The target is ferrous iron transport protein A from an unclassified member of the Planctomycetaceae.

Target sequence: MSYTTGMELVPLCAMTAGETGLIREVDGTADFVKRLCEMGLSHGSEIQMLTPGTPCIVAVNHQRISLRGDDEMAIYVEILRPALKN

Starting nanobody, numbered sequentially along the chain: DVQLVESGGGLVQAGGSLGLSCAASGTISKILRMGWYRQAPGKQREMVATSFRRGITEYADSAKGRFTISRDNAKNTVYLQMNSLKPEDTAVYYCNYVIAVSPRYVDRYWGQGTQVTVSS

Here is the predicted structure of the unmutated complex.
């Protein structure tokens, strides 16, 4: 299976259940960014949306993680799509 | 609003080089990604090179070692230096910016495209 990357960069909160993507940016307080990095949530990490919402439940490194974002915190994800055929 | 204008395209012989630029104007907030994409006739648009914050870059396999993305933050401009050009690089090249409006929203902007033609 191949994937198309580089086409769709969205906020985490815009992901729907079952979508998989690569983390491209994490914004927030220094403590928030550090905590996410320690959990493996950094540039290039694969993330899957399991349960959208606030909080949302995501899968990272084979673990389920509950995340709460606010107006000053953001995770931006490049969506992985199966490659389209002509 | 943000407007993107590409320039630098043209006709070049195989093995030659071209430099593309894409200047952004308007109200510009946090830019998450700057990128160059291309579309050849009859093909889908594909990523060529992208630049993220903190200097992280990605290249398509077809571009690695030949193309270099760079930027001038003072001019809100992204560049693509293309070396060792091949006829298969012939396409319309587009720049794209993704801009964070808020933690919940991004805006996407595309340029009008610039033609690159590589003759054998």
């Amino acid at each position: 299976m191949s994937y198309t990357t580089g086409m769709e960069l969205v906020p985490l909160c815009a992901m729907t259940a079952g979508e998989t993507g690569l983390i491209r940016e994490v914004d927030g307080t220094a403590d928030f960014v550090k905590r996410l990095c320690e959990m493996g949530l950094s540039h290039g990490s694969e993330i899957q949306m399991l349960t959208p919402g606030t909080p949302c439940i995501v899968a990272v490194n084979h673990q389920r993680i509950s995340l709460r974002g606010d107006d000053e915190m953001a995770i931006y994800v490049e969506i992985l799509r199966p490659a389209l055929k002509n | 609003d943000v407007q993107l204008v590409e320039s630098g395209g043209g006709l070049v012989q195989a093995g030659g080089s071209l430099g593309l630029s894409c200047a952004a104007s308007g109200t510009i907030s946090k830019i998450l990604r700057m990128g160059w994409y291309r579309q050849a006739p009859g093909k889908q648009r594909e990523m060529v090179a992208t630049s993220f914050r903190r200097g992280i870059t990605e290249y398509a396999d077809s571009a690695k070692g030949r193309f270099t993305i760079s930027r001038d933050n003072a001019k809100n401009t992204v560049y693509l230096q293309m070396n060792s050009l091949k006829p298969e690089d012939t396409a319309v090249y587009y720049c794209n910016y993704v801009i964070a409006v808020s933690p919940r929203y991004v805006d996407r902007y595309w340029g009008q495209g610039t033609q690159v033609t590589v003759s054998s």

Structures and outcomes alike are computed rather than measured, with binding judged from the interfaces of predicted complexes.

## Design 1: positions 33, 52 and 106

In the presence of R33->K, F52->Y and V106->I, predicted binding appears diminished. In the starting binder, R33 hydrogen-bonds to the target's G6 backbone, lies against L9 and forms a salt bridge with E78. Binder F52 rests on target R24 and H43, and binder V106 on target P11 and Y76. Although each mutation is conservative, the variant cannot be placed reliably, and no single change can be blamed. The starting design remains the baseline.

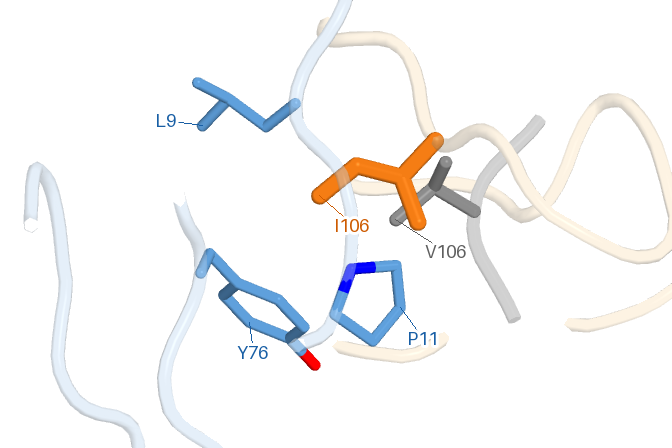
V106->I near target L9, P11 and Y76, with the old side chain gray, the new one orange and target residues blue. Here and below, any dashes link polar atoms that lie close in one sampled model; the description keeps to bonds found in a majority of the models.

## Design 2: positions 33, 58 and 106

Were the binder to take on R33->I, E58->D and V106->L, the predicted result would be improved binding. I33 trades the arginine's polar contacts for nonpolar packing against target M7 and L9. The shorter D58 gives up a salt bridge with target R24 but also escapes the like charge of E78. L106 keeps target P11 and Y76 while reaching L9 and V10.

Elsewhere, binder Y37 and F52 gain contacts with target M7, while binder R53 loses its salt bridge with target E25. Broader hydrophobic contact plausibly outweighs the lost charge pairs. All three mutations enter the baseline.

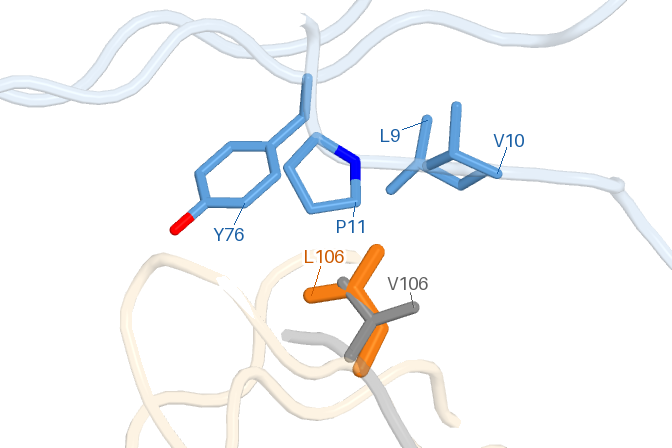
V106->L beside target L9, V10, P11 and Y76.

## Design 3: position 106

Bearing the reversion L106->V, the binder is predicted to bind less strongly. Valine still meets target P11 and Y76 but falls short of L9 and V10, and the backbone hydrogen bond from binder P103 to target Y76 disappears. This isolates a contribution from leucine, probably its longer reach, and L106 stays.

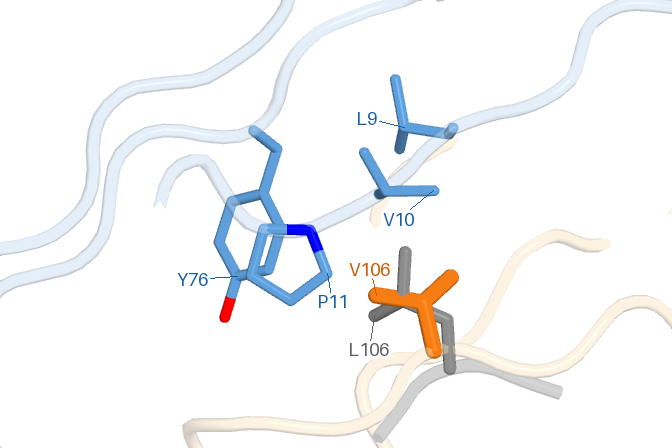
L106->V with target L9, V10, P11 and Y76.

## Design 4: position 102

With S102->L present, modelled binding appears diminished. Serine at this CDR3 position only grazes target Y76, and leucine does no more. The contacts do not explain the loss, and the baseline keeps serine.

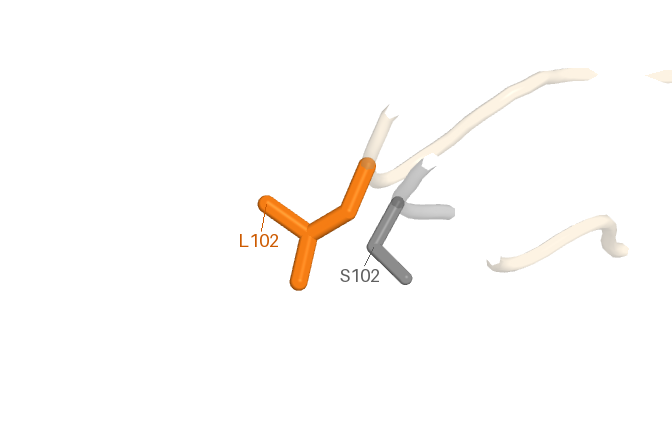
S102->L, with no target residue near enough to be drawn.

## Design 5: positions 53 and 105

Were the binder to adopt R53->S and Y105->F, essentially no change in binding would be expected. In CDR2, R53 lies along target E25 and pairs with D27. Serine loses these contacts, but preserves the backbone hydrogen bond to E25 and adds one from its side chain, which may compensate. Neither aromatic residue at binder position 105 engages the target steadily. The baseline is unchanged.

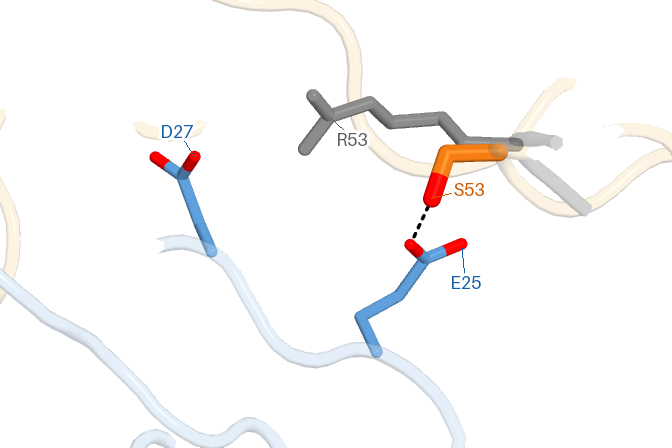
R53->S beside target E25 and D27.

## Design 6: positions 32, 52 and 100

Bearing L32->P, F52->G and A100->K, the binder is predicted to bind less strongly. In the baseline, L32 leans on target Y76, which binder A100 just brushes, and the F52 ring covers target M7, R24 and H43. The variant has no dependable modelled arrangement. Glycine removes the ring and proline may distort CDR1, but the effects cannot be separated. None of the mutations is kept.

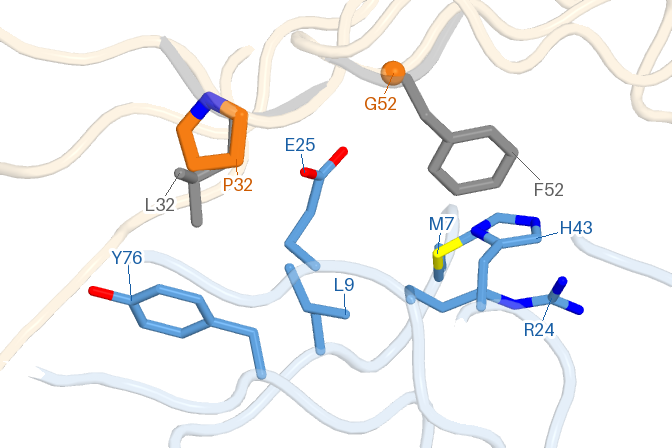
F52->G and L32->P laid onto the earlier design's pose, with target M7, L9, R24, E25, H43 and Y76.

## Design 7: positions 30, 32 and 106

In the presence of K30->L, L32->D and L106->Y, predicted binding falls sharply. The mutations remove the charge that pairs with target D27, replace a nonpolar neighbour of target Y76 with a carboxylate, and bring a bulky ring to the site by target L9, V10 and P11. Any of these could be costly, but the new complex is too uncertain to show which. The baseline stands.

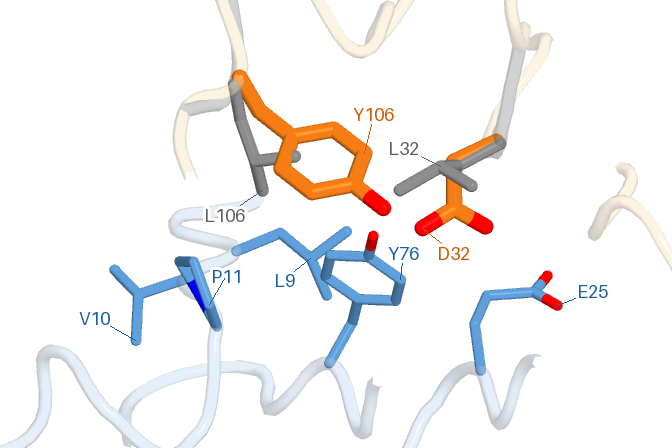
L106->Y and L32->D laid onto the earlier design's pose, with target L9, V10, P11, E25 and Y76.

## Design 8: position 100

Were the binder to take on A100->W, a large loss of binding would be expected. Alanine makes only marginal contact with target Y76, and with tryptophan no reliable binding geometry emerges. A likely reading is that this part of CDR3 cannot accommodate an indole: sparse contact need not mean spare room. Alanine is retained.

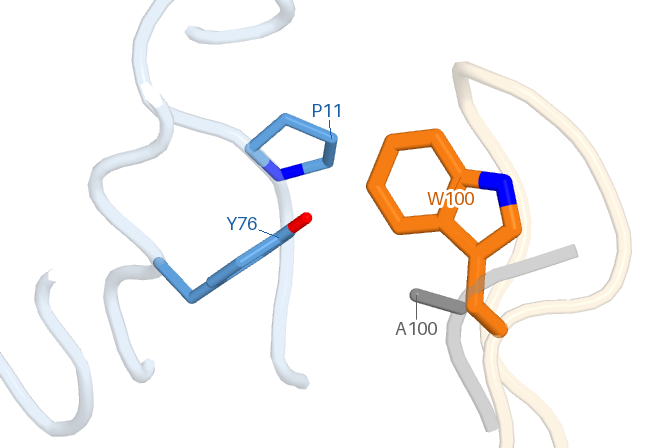
A100->W near target P11 and Y76.

## Design 9: positions 98 and 106

Bearing V98->T and L106->I, the binder has about the same predicted affinity. Where V98 only skims target L9, threonine lies against it and hydrogen-bonds to the M7 backbone. I106 covers the same target residues as leucine, suggesting that either isomer can serve. Gains may be offset by losses elsewhere, including the hydrogen bond from binder P103 to target Y76. Neither mutation is carried forward.

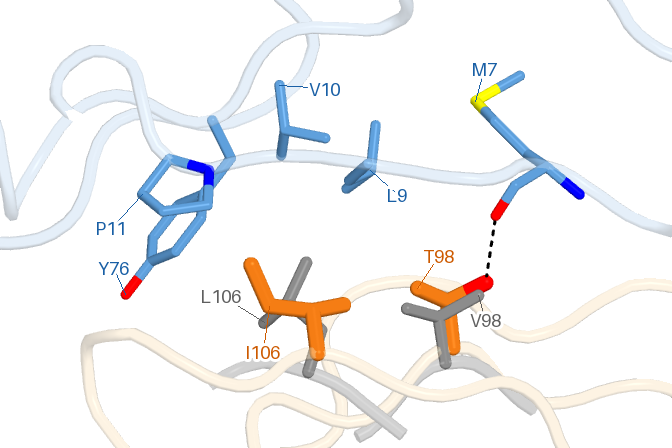
L106->I and V98->T with target M7, L9, V10, P11 and Y76.

## Design 10: positions 56 and 103

With I56->S and P103->M in place, computed binding appears diminished. Serine still touches target H43, though it has less nonpolar surface to offer. P103 rests on target D71 and hydrogen-bonds through its backbone to Y76, whereas methionine lies against target M73 and A74 without that bond. Proline may help shape CDR3, but its effect is not isolated. Both mutations are dropped.

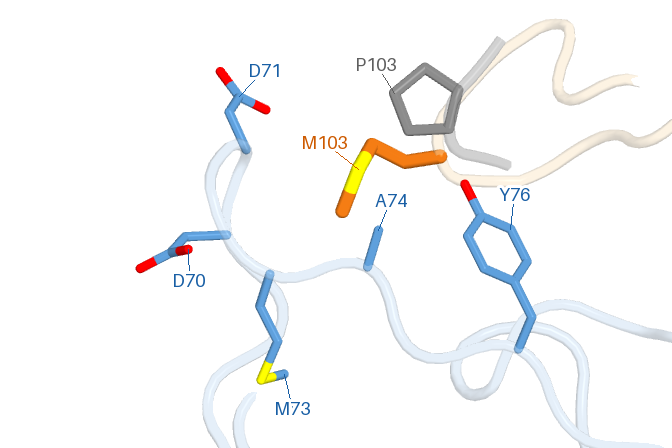
P103->M among target D70, D71, M73, A74 and Y76.

## Design 11: positions 54, 102 and 106

Were the binder to acquire R54->K, S102->L and L106->F, the predicted result would be much weaker binding. R54 donates a hydrogen bond to the target's V26 backbone, which lysine may not reproduce, and phenylalanine may fit poorly in leucine's place beside target P11. With no trustworthy model of the complex, both ideas are conjecture, and S102->L is already unfavorable alone. The baseline is kept.

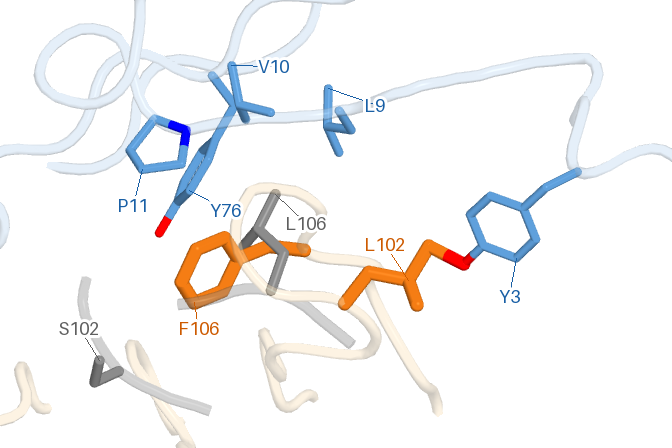
L106->F and S102->L with target Y3, L9, V10, P11 and Y76.

## Design 12: positions 30 and 53

Carrying K30->N and R53->H, the binder is predicted to bind far less strongly. K30 and R53 each form a salt bridge with target D27, while asparagine is neutral and histidine mostly so. The variant's contacts cannot be assigned. Since design 5 tolerates losing R53 with K30 present, D27 may need some positive partner nearby. Both basic residues stay.

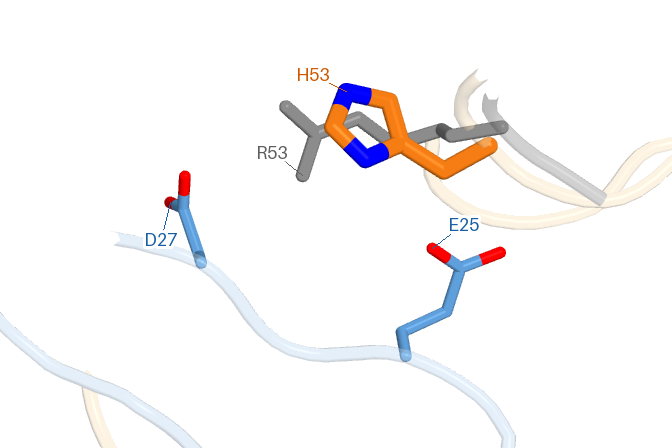
R53->H laid onto the earlier design's pose, beside target E25 and D27.

## Design 13: position 50

In the presence of T50->H, predicted binding appears enhanced. Threonine at this CDR2 position hardly reaches target M7, whereas histidine settles against both M7 and Y3 with no contact lost elsewhere. The larger, flat imidazole seems to fill space beside the target's N-terminal segment, offering a face suited to methionine and an aromatic ring. H50 joins the baseline.

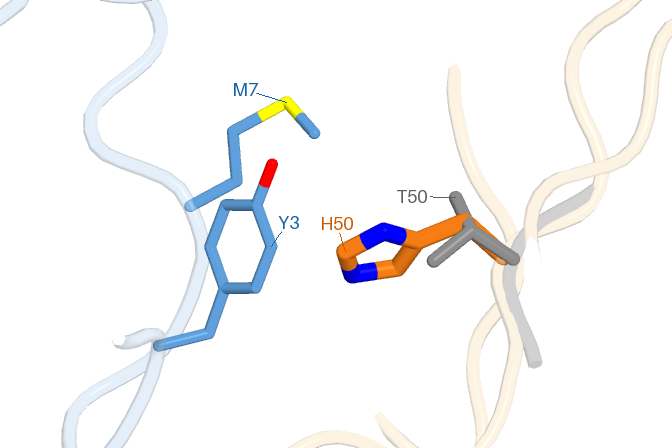
T50->H beside target Y3 and M7.

## Design 14: positions 32, 58 and 108

Were the binder to take on L32->H, D58->Y and R108->N, a large loss of binding would be expected. In the baseline, L32 lies against target Y76, binder D58 has no lasting partner, and R108 hydrogen-bonds to the target's M7 backbone. The variant finds no convincing orientation, so the contacts cannot apportion the loss. All three mutations are set aside.

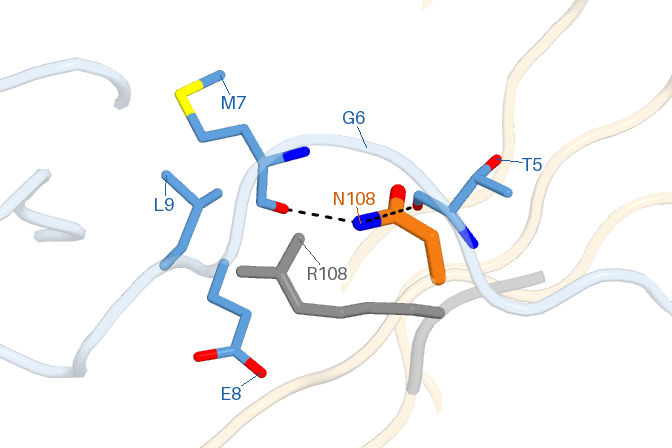
R108->N near target T5, G6, M7, E8 and L9.

## Design 15: position 106

Bearing L106->Q, the binder is predicted to bind far less strongly. Glutamine touches target L9 and hydrogen-bonds to its backbone, but abandons V10, P11 and Y76. Binder Y37 and P103 also lose their hydrogen bonds to the target. A new polar bond is apparently a poor exchange for covering this hydrophobic patch, and leucine remains.

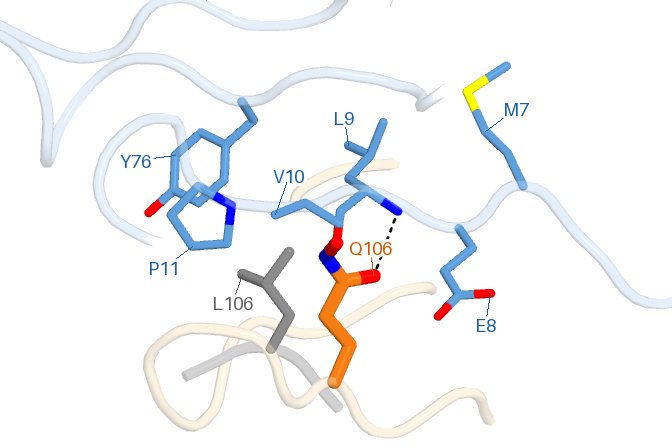
L106->Q with target M7, E8, L9, V10, P11 and Y76.

## Design 16: positions 52, 102 and 108

In the presence of F52->L, S102->G and R108->K, modelled binding is greatly diminished. L52 keeps target R24 and E25 but misses M7 and H43, which the phenyl ring reaches. G102 stays at the fringe of target Y76, and K108 preserves the bond to the target's M7 backbone. The smaller side chain at 52 and a looser CDR3 are both plausible causes, since binder P103 also loses its bond to target Y76. The baseline is unchanged.

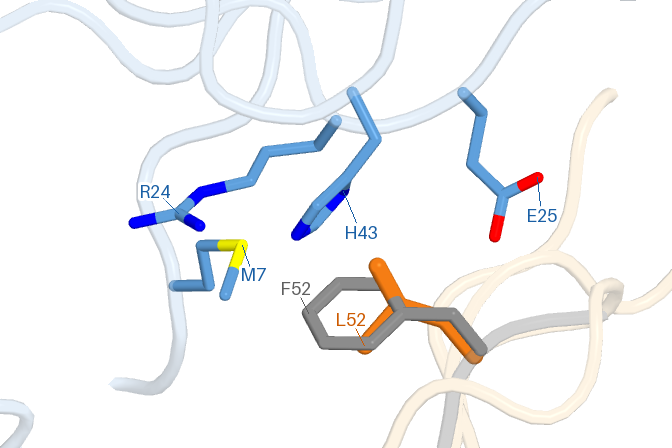
F52->L beside target M7, R24, E25 and H43.

## Design 17: positions 33, 102 and 104

Were the binder to adopt I33->Q, S102->F and R104->W, the predicted result would be a steep loss of binding. Glutamine puts a polar group where I33 meets target M7 and L9. Large rings replace S102, at the edge of target Y76, and R104, which lies on target C13 and M73. The complex is too poorly defined to single out a cause, and none of the mutations is retained.

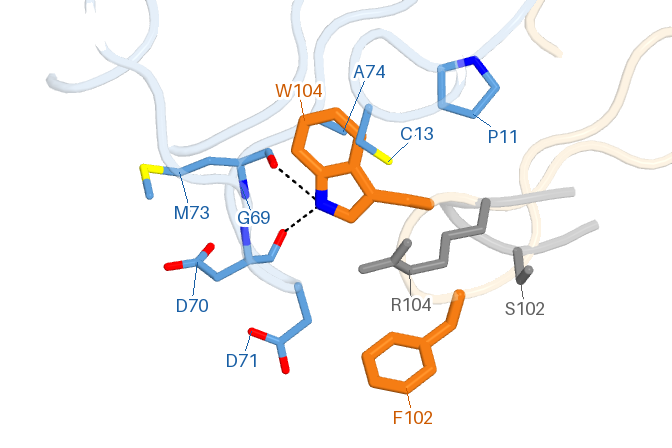
R104->W and S102->F with target residues including P11, C13, D71, M73 and A74.

## Design 18: position 100

Bearing A100->P, the binder is expected to bind less strongly. Like alanine, proline scarcely meets target Y76. Further along the loop, binder R104 gains a hydrogen bond to the target's C13 backbone, while binder P103 loses its bond to target Y76. Proline's constrained backbone may therefore shift CDR3. Alanine stays.

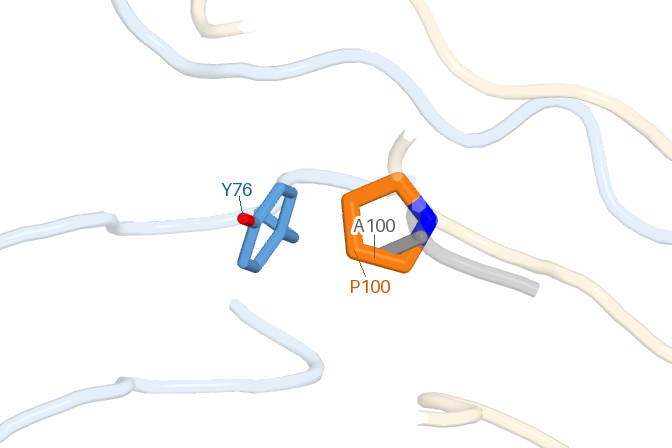
A100->P near target Y76.

## Design 19: positions 98 and 108

In the presence of V98->W and R108->N, predicted binding appears enhanced. Valine only grazes target L9, whereas tryptophan lies against both M7 and L9. N108 gives up the arginine's bond to the target's M7 backbone, and binder W110 loses contact with target T5. Added hydrophobic burial plausibly outweighs these losses, although neither mutation is tested alone. Both are carried forward.

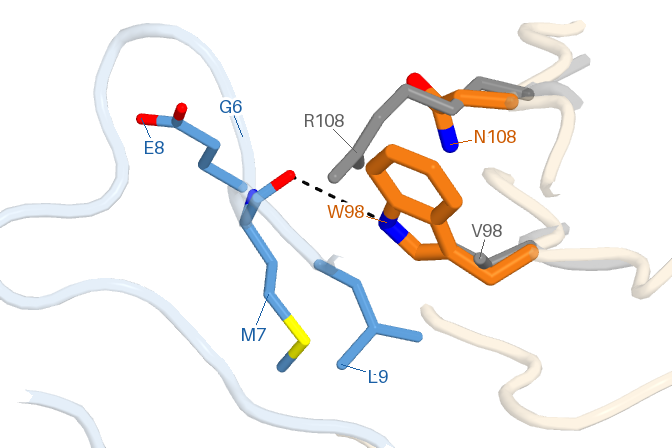
V98->W and R108->N with target G6, M7, E8 and L9.

## The resulting binder

Design 19 is the best overall, combining R33->I, T50->H, E58->D, V98->W, V106->L and R108->N. It is predicted to bind far better than the starting nanobody, and its interface is modelled with moderate confidence.

Final sequence: DVQLVESGGGLVQAGGSLGLSCAASGTISKILIMGWYRQAPGKQREMVAHSFRRGITDYADSAKGRFTISRDNAKNTVYLQMNSLKPEDTAVYYCNYWIAVSPRYLDNYWGQGTQVTVSS

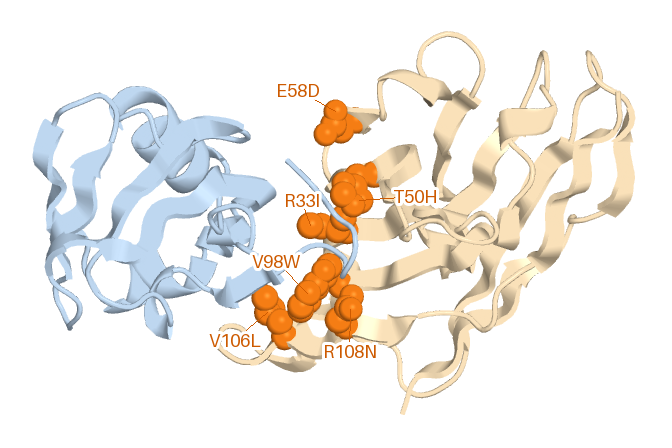
The whole final complex, with the target pale blue, the binder pale orange and side chains that differ from the start as orange spheres.

The predictions favor a binder that covers the target's N-terminal segment, especially Y3, M7, L9, V10 and P11, together with Y76. The clearest evidence is for histidine at binder position 50 and leucine at 106. Isoleucine at 106 is tolerated alongside T98, but valine seems too short and glutamine too polar. Binder I33 and W98 add nonpolar contact with target M7 and L9, though each is supported only in combination.

Beside this patch, the favored designs keep binder F52 across target M7, R24 and H43, binder L32 against target Y76, and positive charge from binder K30 and R53 near target D27. In CDR3 they keep the small A100 and S102, along with P103, whose backbone bond to target Y76 is missing in several variants with weaker predicted binding.

The predictions argue against tryptophan or proline at binder position 100 and leucine at 102. Less directly, they disfavor aromatic rings at 106 and removing the charges at 30 and 53 together. Added bulk is favored where it meets the target's M7 and L9, while positions 100 and 102 are best left small.